Client: An exposed tryptophan lies among the aromatic rings of this site on the SH3 domain of yeast myosin tail region-interacting protein MTI1.

The target sequence is EVPFKVVAQFPYKSDYEDDLNFEKDQEIIVTSVEDAEWYFGEYQDSNGDVIEGIFPKSFVAVQGS

The starting nanobody is DVQLVESGGGLVQAGGSLRLSCAASGFTDDKYWPYWGRQAPGKGREWVSGINWDGSQIAYASSVKGRFTISRDNAKNTLYLQMNNLKPEDTALYYCARLVRTGRGREYWGQGTQVTVSS

How should I read the comparisons?

Consultant: The structures are computed, so every effect on binding is a prediction, not a measurement. Each mutant is made from, and compared with, the incumbent, the best design so far. Mutations are always in the nanobody, and the residues they touch are the target's.

Client: Take W33R with R104G. In CDR1, W33 rests against target Y12, K13, S14 and F59. In CDR3, R104 has a salt bridge to D35 and a backbone hydrogen bond to W38.

Consultant: The modelled interaction gets weaker, so the starting design stays. No reliable pose emerges. Losing a broad ring beside target aromatics is a plausible cause, but either mutation could contribute.

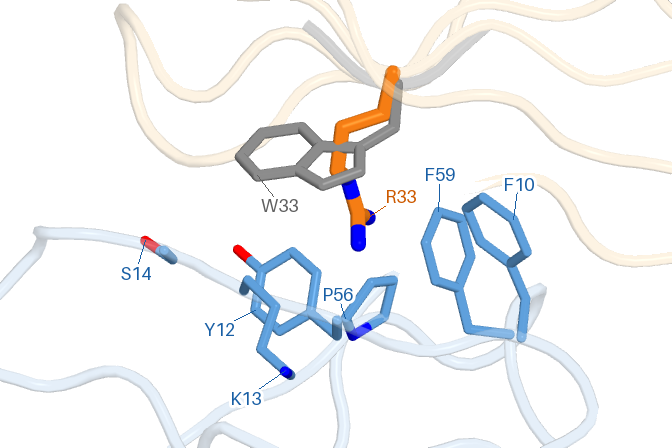
W33R laid onto the earlier pose, with the old side chain gray, the new one orange, and target residues, including Y12 and F59, blue. Each close-up shows one of several predicted models, with close polar atoms joined by dashes; the text follows the consensus of the predictions, so the two can differ.

Client: What about A59M in CDR2, where alanine touches target F10 and K24?

Consultant: The predicted interaction is about unchanged, and alanine stays. M59 meets P11 instead. Binder N52 and R104 gain contacts with K13 and E34, while binder W47 loses Q9, so the changes may cancel.

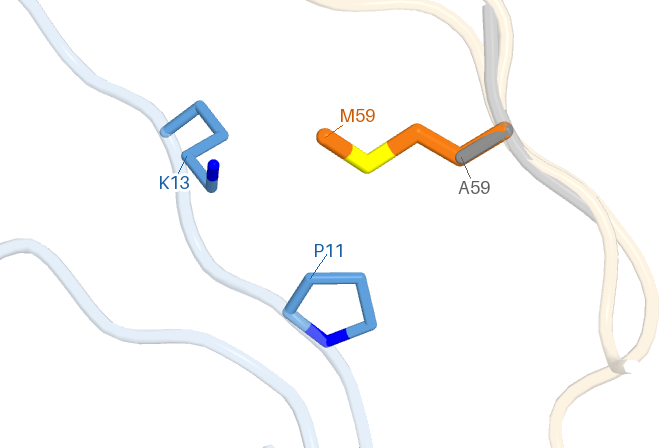
A59M near target P11 and K13, with the old binder laid onto the new pose.

Client: And W33R with G105R? Unlike the well-packed tryptophan, G105 only grazes target E37 and W38.

Consultant: That pair is expected to hurt. The placement is uncertain, though the recurrence of W33R casts suspicion on it.

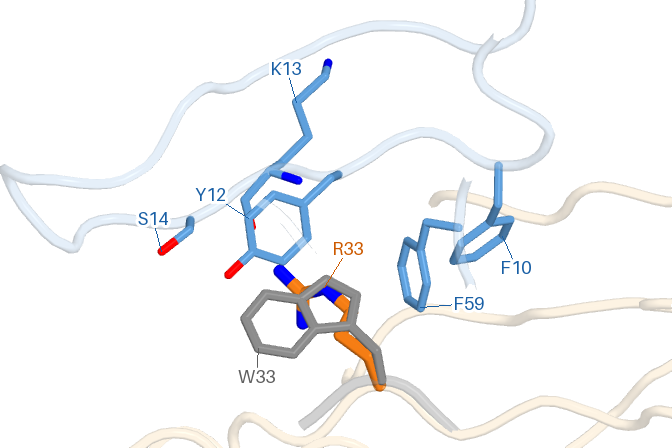
W33R laid onto the earlier pose, near target F10, Y12 and F59.

Client: Suppose A59L, beside target F10 and K24, comes with R101Y. R101 lies against Y16 and W38, with a backbone hydrogen bond to Y16 and a salt bridge to D19.

Consultant: The modelled interaction weakens, with no dependable pose. Tyrosine cannot supply the charge that pairs with D19, which may matter, but the leucine's share is unknown.

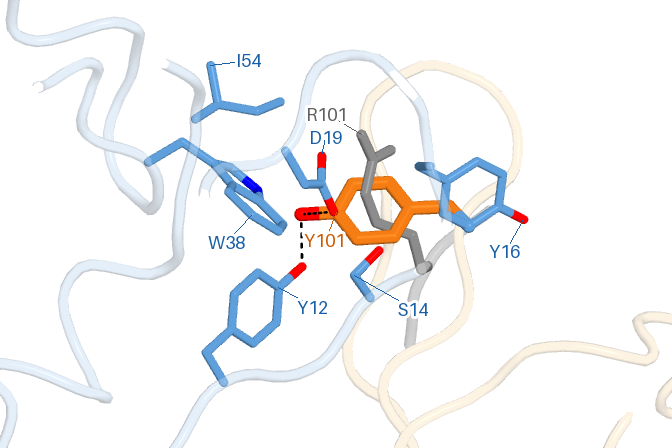
R101Y with target Y16, D19 and W38.

Client: How about W33R with Q57S? W33 covers target Y12 and F59, and Q57 in CDR2 touches P11 and K13.

Consultant: These are expected to hurt. The new contacts are unresolved; both substitutions could remove packing surface.

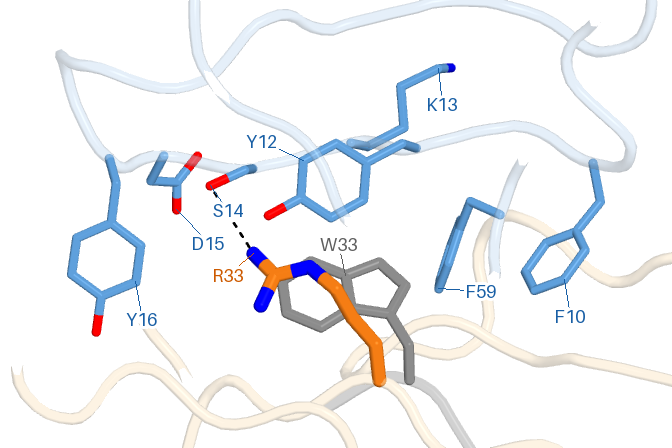
W33R among target F10, Y12, K13 and F59.

Client: Consider Y35L with L99A. Y35 hydrogen-bonds to target S58 and touches F59, while L99 sits among Y12, W38, P56 and F59.

Consultant: The result is a weaker modelled interaction, leaving the start as incumbent. Without a trustworthy pose, I can only infer that the smaller side chains leave this hydrophobic patch poorly covered.

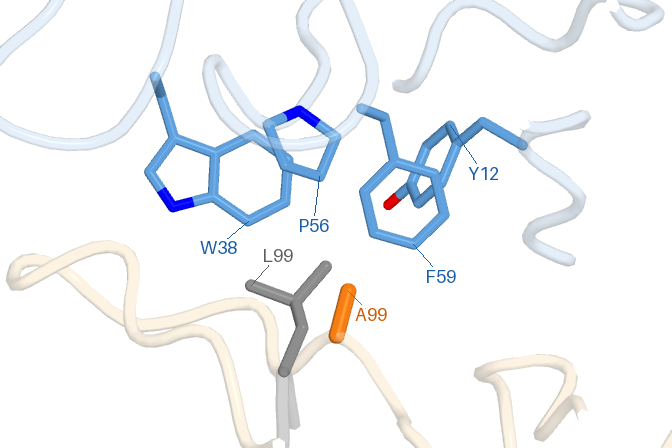
L99A facing target Y12, W38, P56 and F59.

Client: What happens with Q57D and R104G? The glutamine touches target P11 and K13, and the arginine engages D35 and W38.

Consultant: The modelled interaction gets stronger, and this mutant becomes the incumbent. D57 keeps P11 and forms a salt bridge with K13, despite the like charge of target E23 nearby. G104 only brushes W38, and binder W33 gains F10. The new charge pair is a likely reason, though neither mutation is isolated.

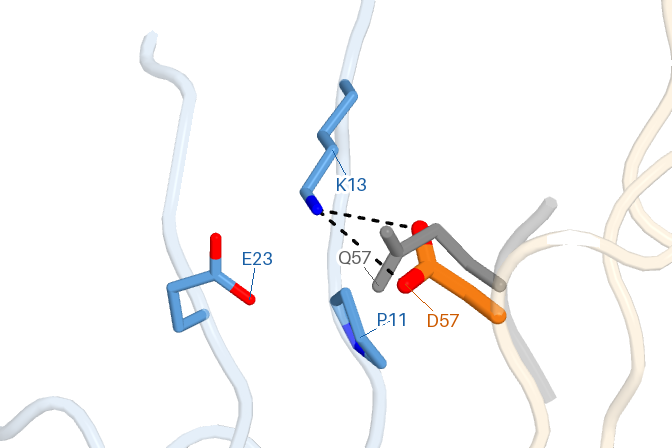
Q57D with target P11, K13 and E23.

Client: And P34D alone? This CDR1 proline has no consistent target contact.

Consultant: It is expected to help and is carried forward. D34 scarcely reaches F10, and binder Y35 loses its hydrogen bond to S58, so the contacts don't explain the gain. Replacing proline may let the backbone settle differently.

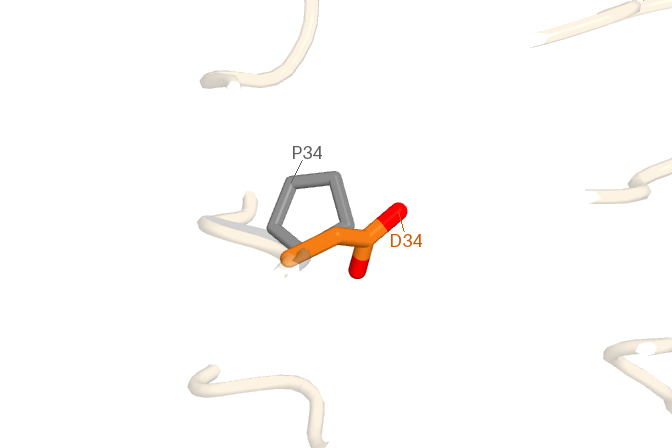
P34D, with no target residue close enough to draw.

Client: What does E107H do? This CDR3 glutamate hydrogen-bonds to target S58 and has a backbone hydrogen bond with E37.

Consultant: It makes the modelled interaction much weaker. H107 keeps the backbone bond and leans on E37, but the S58 bond disappears. That suggests the serine hydroxyl favors a carboxylate partner.

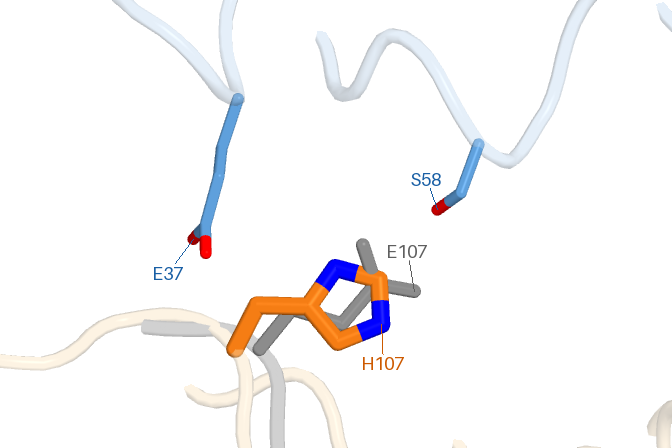
E107H beside target E37 and S58.

Client: Take I51R with R101T. I51 skims target F10, while R101 contacts Y16 and W38 and pairs with D19.

Consultant: Together they are expected to hurt badly, and no pose is convincing. Threonine lacks arginine's reach and charge, while arginine at 51 might disturb the nanobody's own packing.

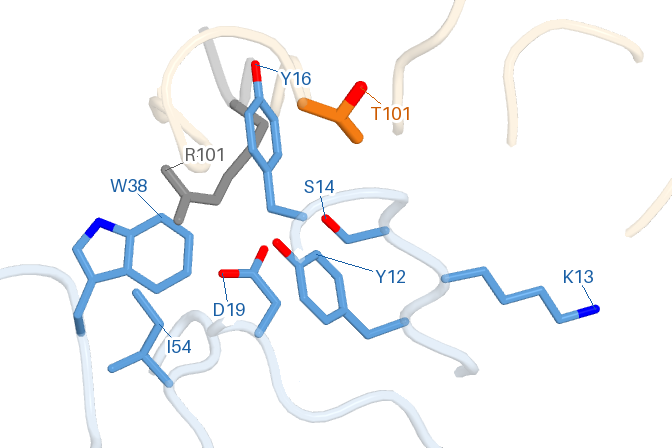
R101T near target Y16, D19 and W38.

Client: What about W33L with L99M? W33 now lies on target F10, Y12 and F59, and L99 on W38, P56 and F59.

Consultant: The modelled interaction becomes far weaker, with no reliable placement. Both replacements are hydrophobic, so shape probably matters at one or both positions.

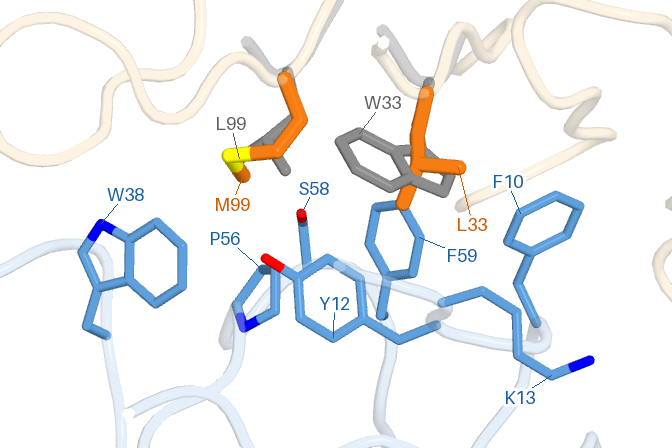
W33L and L99M with target F10, Y12, W38, P56 and F59.

Client: And W33F with T102I? W33 has those same three aromatic partners, and T102 in CDR3 hardly meets target Y16.

Consultant: This is expected to hurt greatly. F33 keeps all three partners and adds K13, while I102 still hardly meets Y16, so the contacts offer no clear explanation. Either the smaller ring or the lost hydroxyl could be responsible.

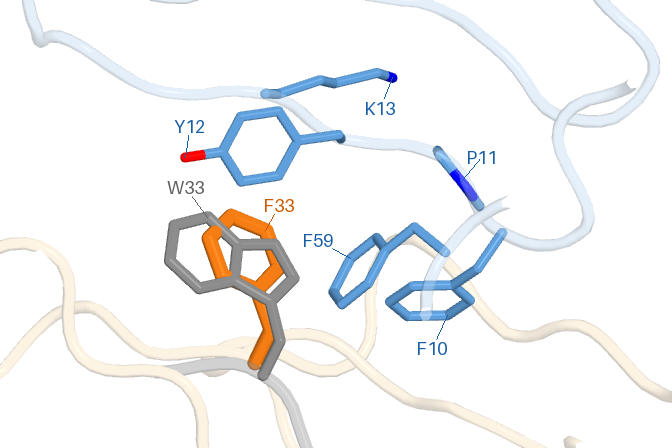
W33F among target F10, Y12, K13 and F59.

Client: How do I51V and T102D fare? The old residues only brush target F10 and Y16, respectively.

Consultant: The modelled interaction strengthens, and both enter the incumbent. V51 remains marginal to F10, but D102 hydrogen-bonds to Y16. A carboxylate is a good acceptor, making that bond the likelier cause, although valine may contribute.

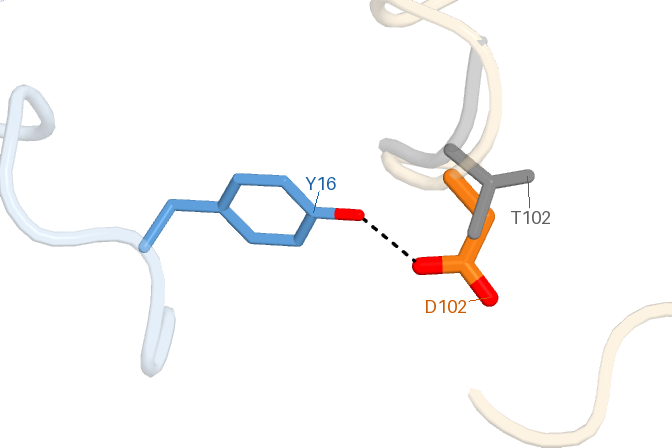
T102D beside target Y16.

Client: Suppose V51I accompanies D57S. V51 grazes target F10, and D57 touches P11 and pairs with K13.

Consultant: A much weaker modelled interaction follows. I51 still grazes F10, while S57 keeps only P11, and binder A59 gains F10. Losing the salt bridge probably outweighs any relief from E23 repulsion, though the reversal at 51 confounds this.

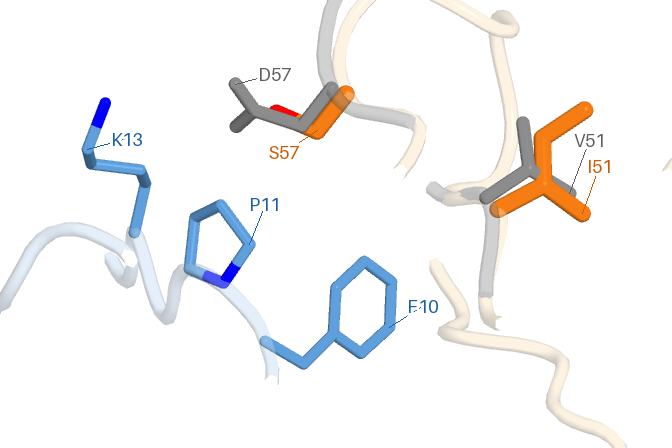
D57S and V51I with target F10, P11 and K13.

Client: What about W33Y alone, where tryptophan spans target F10, Y12 and F59?

Consultant: It is expected to hurt severely. Y33 holds Y12 and F59 but loses F10. This mutant isolates position 33 and suggests that tryptophan's larger double ring fits the patch better than a single ring.

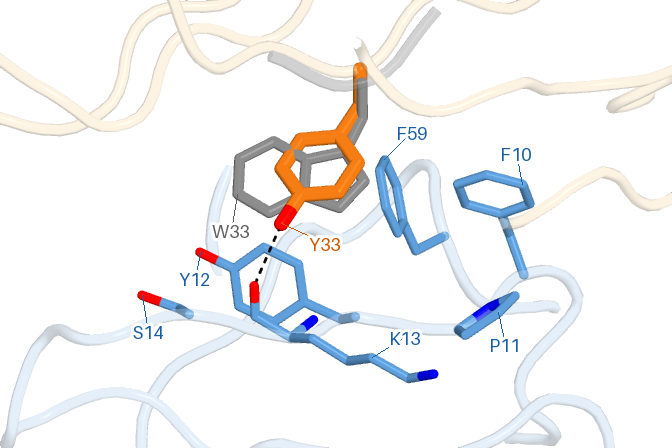
W33Y against target F10, Y12 and F59.

Client: And W33Y with E107I, changing both that aromatic contact and the hydrogen bond to target S58?

Consultant: The modelled interaction is far weaker, and the pose is uncertain. W33Y is already costly alone, and isoleucine's side chain cannot hydrogen-bond, which may add to the loss.

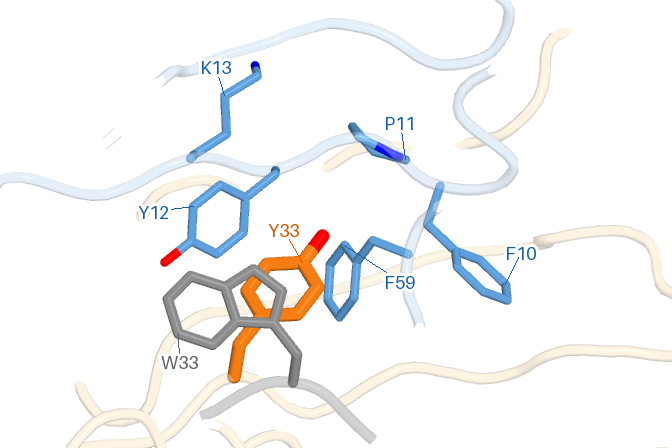
W33Y near target F10, P11, Y12, K13 and F59.

Client: What if W33R accompanies E107I, at the same aromatic patch and S58 contact?

Consultant: That is also expected to hurt badly. No dependable contacts emerge, but arginine presumably replaces the ring poorly, and the S58 partner is again missing.

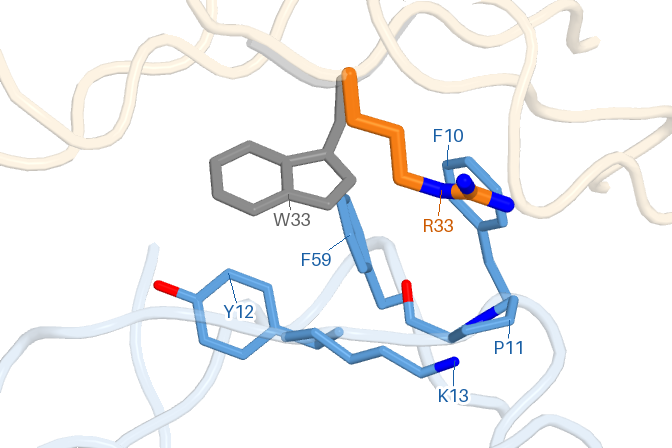
W33R laid onto the earlier pose, beside target F10, Y12 and F59.

Client: Consider L99Y with D102R. L99 rests on target P56 and F59, and D102 hydrogen-bonds to Y16.

Consultant: The modelled interaction gets weaker, so the incumbent stays. Y99 adds Y12, and binder G104 gains a backbone hydrogen bond to W38. However, R102 loses the Y16 bond, and binder Y35 loses S58 and F59. The missing bond, crowding by the bulkier tyrosine, or both may be responsible.

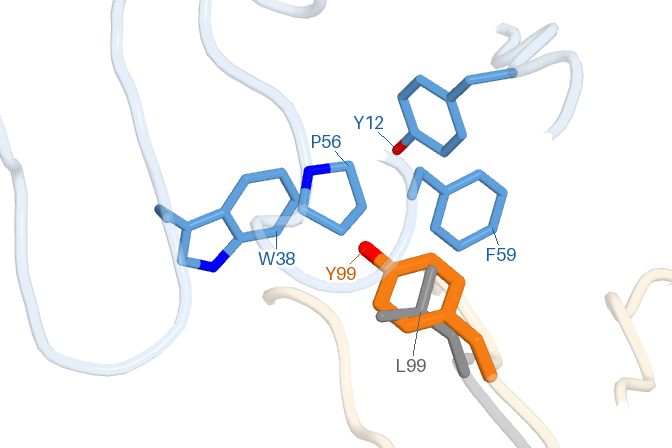
L99Y with target Y12, W38, P56 and F59.

Client: Which design ranks highest overall?

Consultant: The one carrying P34D, I51V, Q57D, T102D and R104G. Its modelled interaction is much stronger than the start's, and its interface is confidently predicted.

Its sequence is DVQLVESGGGLVQAGGSLRLSCAASGFTDDKYWDYWGRQAPGKGREWVSGVNWDGSDIAYASSVKGRFTISRDNAKNTLYLQMNNLKPEDTALYYCARLVRDGGGREYWGQGTQVTVSS

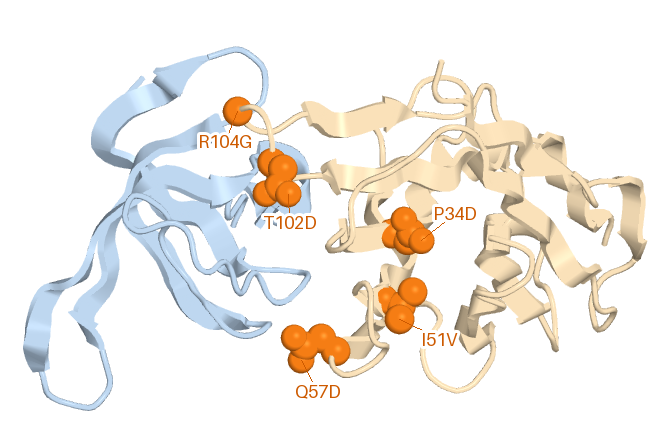
The final complex, with the target pale blue, the binder pale orange, and side chains that differ from the start as orange spheres.

Client: So what does this target want from a binder?

Consultant: The predictions favor a closely fitted hydrophobic center: tryptophan at binder 33 across target F10, Y12 and F59, probably supported by leucine at 99 and tyrosine at 35. Around it they favor specific polar partners: aspartate at 57 for K13, arginine at 101 for D19, aspartate at 102 for Y16 and glutamate at 107 for S58. Aspartate is also preferred to proline at 34, for reasons the contacts leave open.

The preferences at 33, 34 and 107 rest on single mutations, while the others are inferred from pairs. The predictions argue against shrinking or charging the ring at 33, reshaping 99, or removing those polar partners, even when other contacts appear in exchange.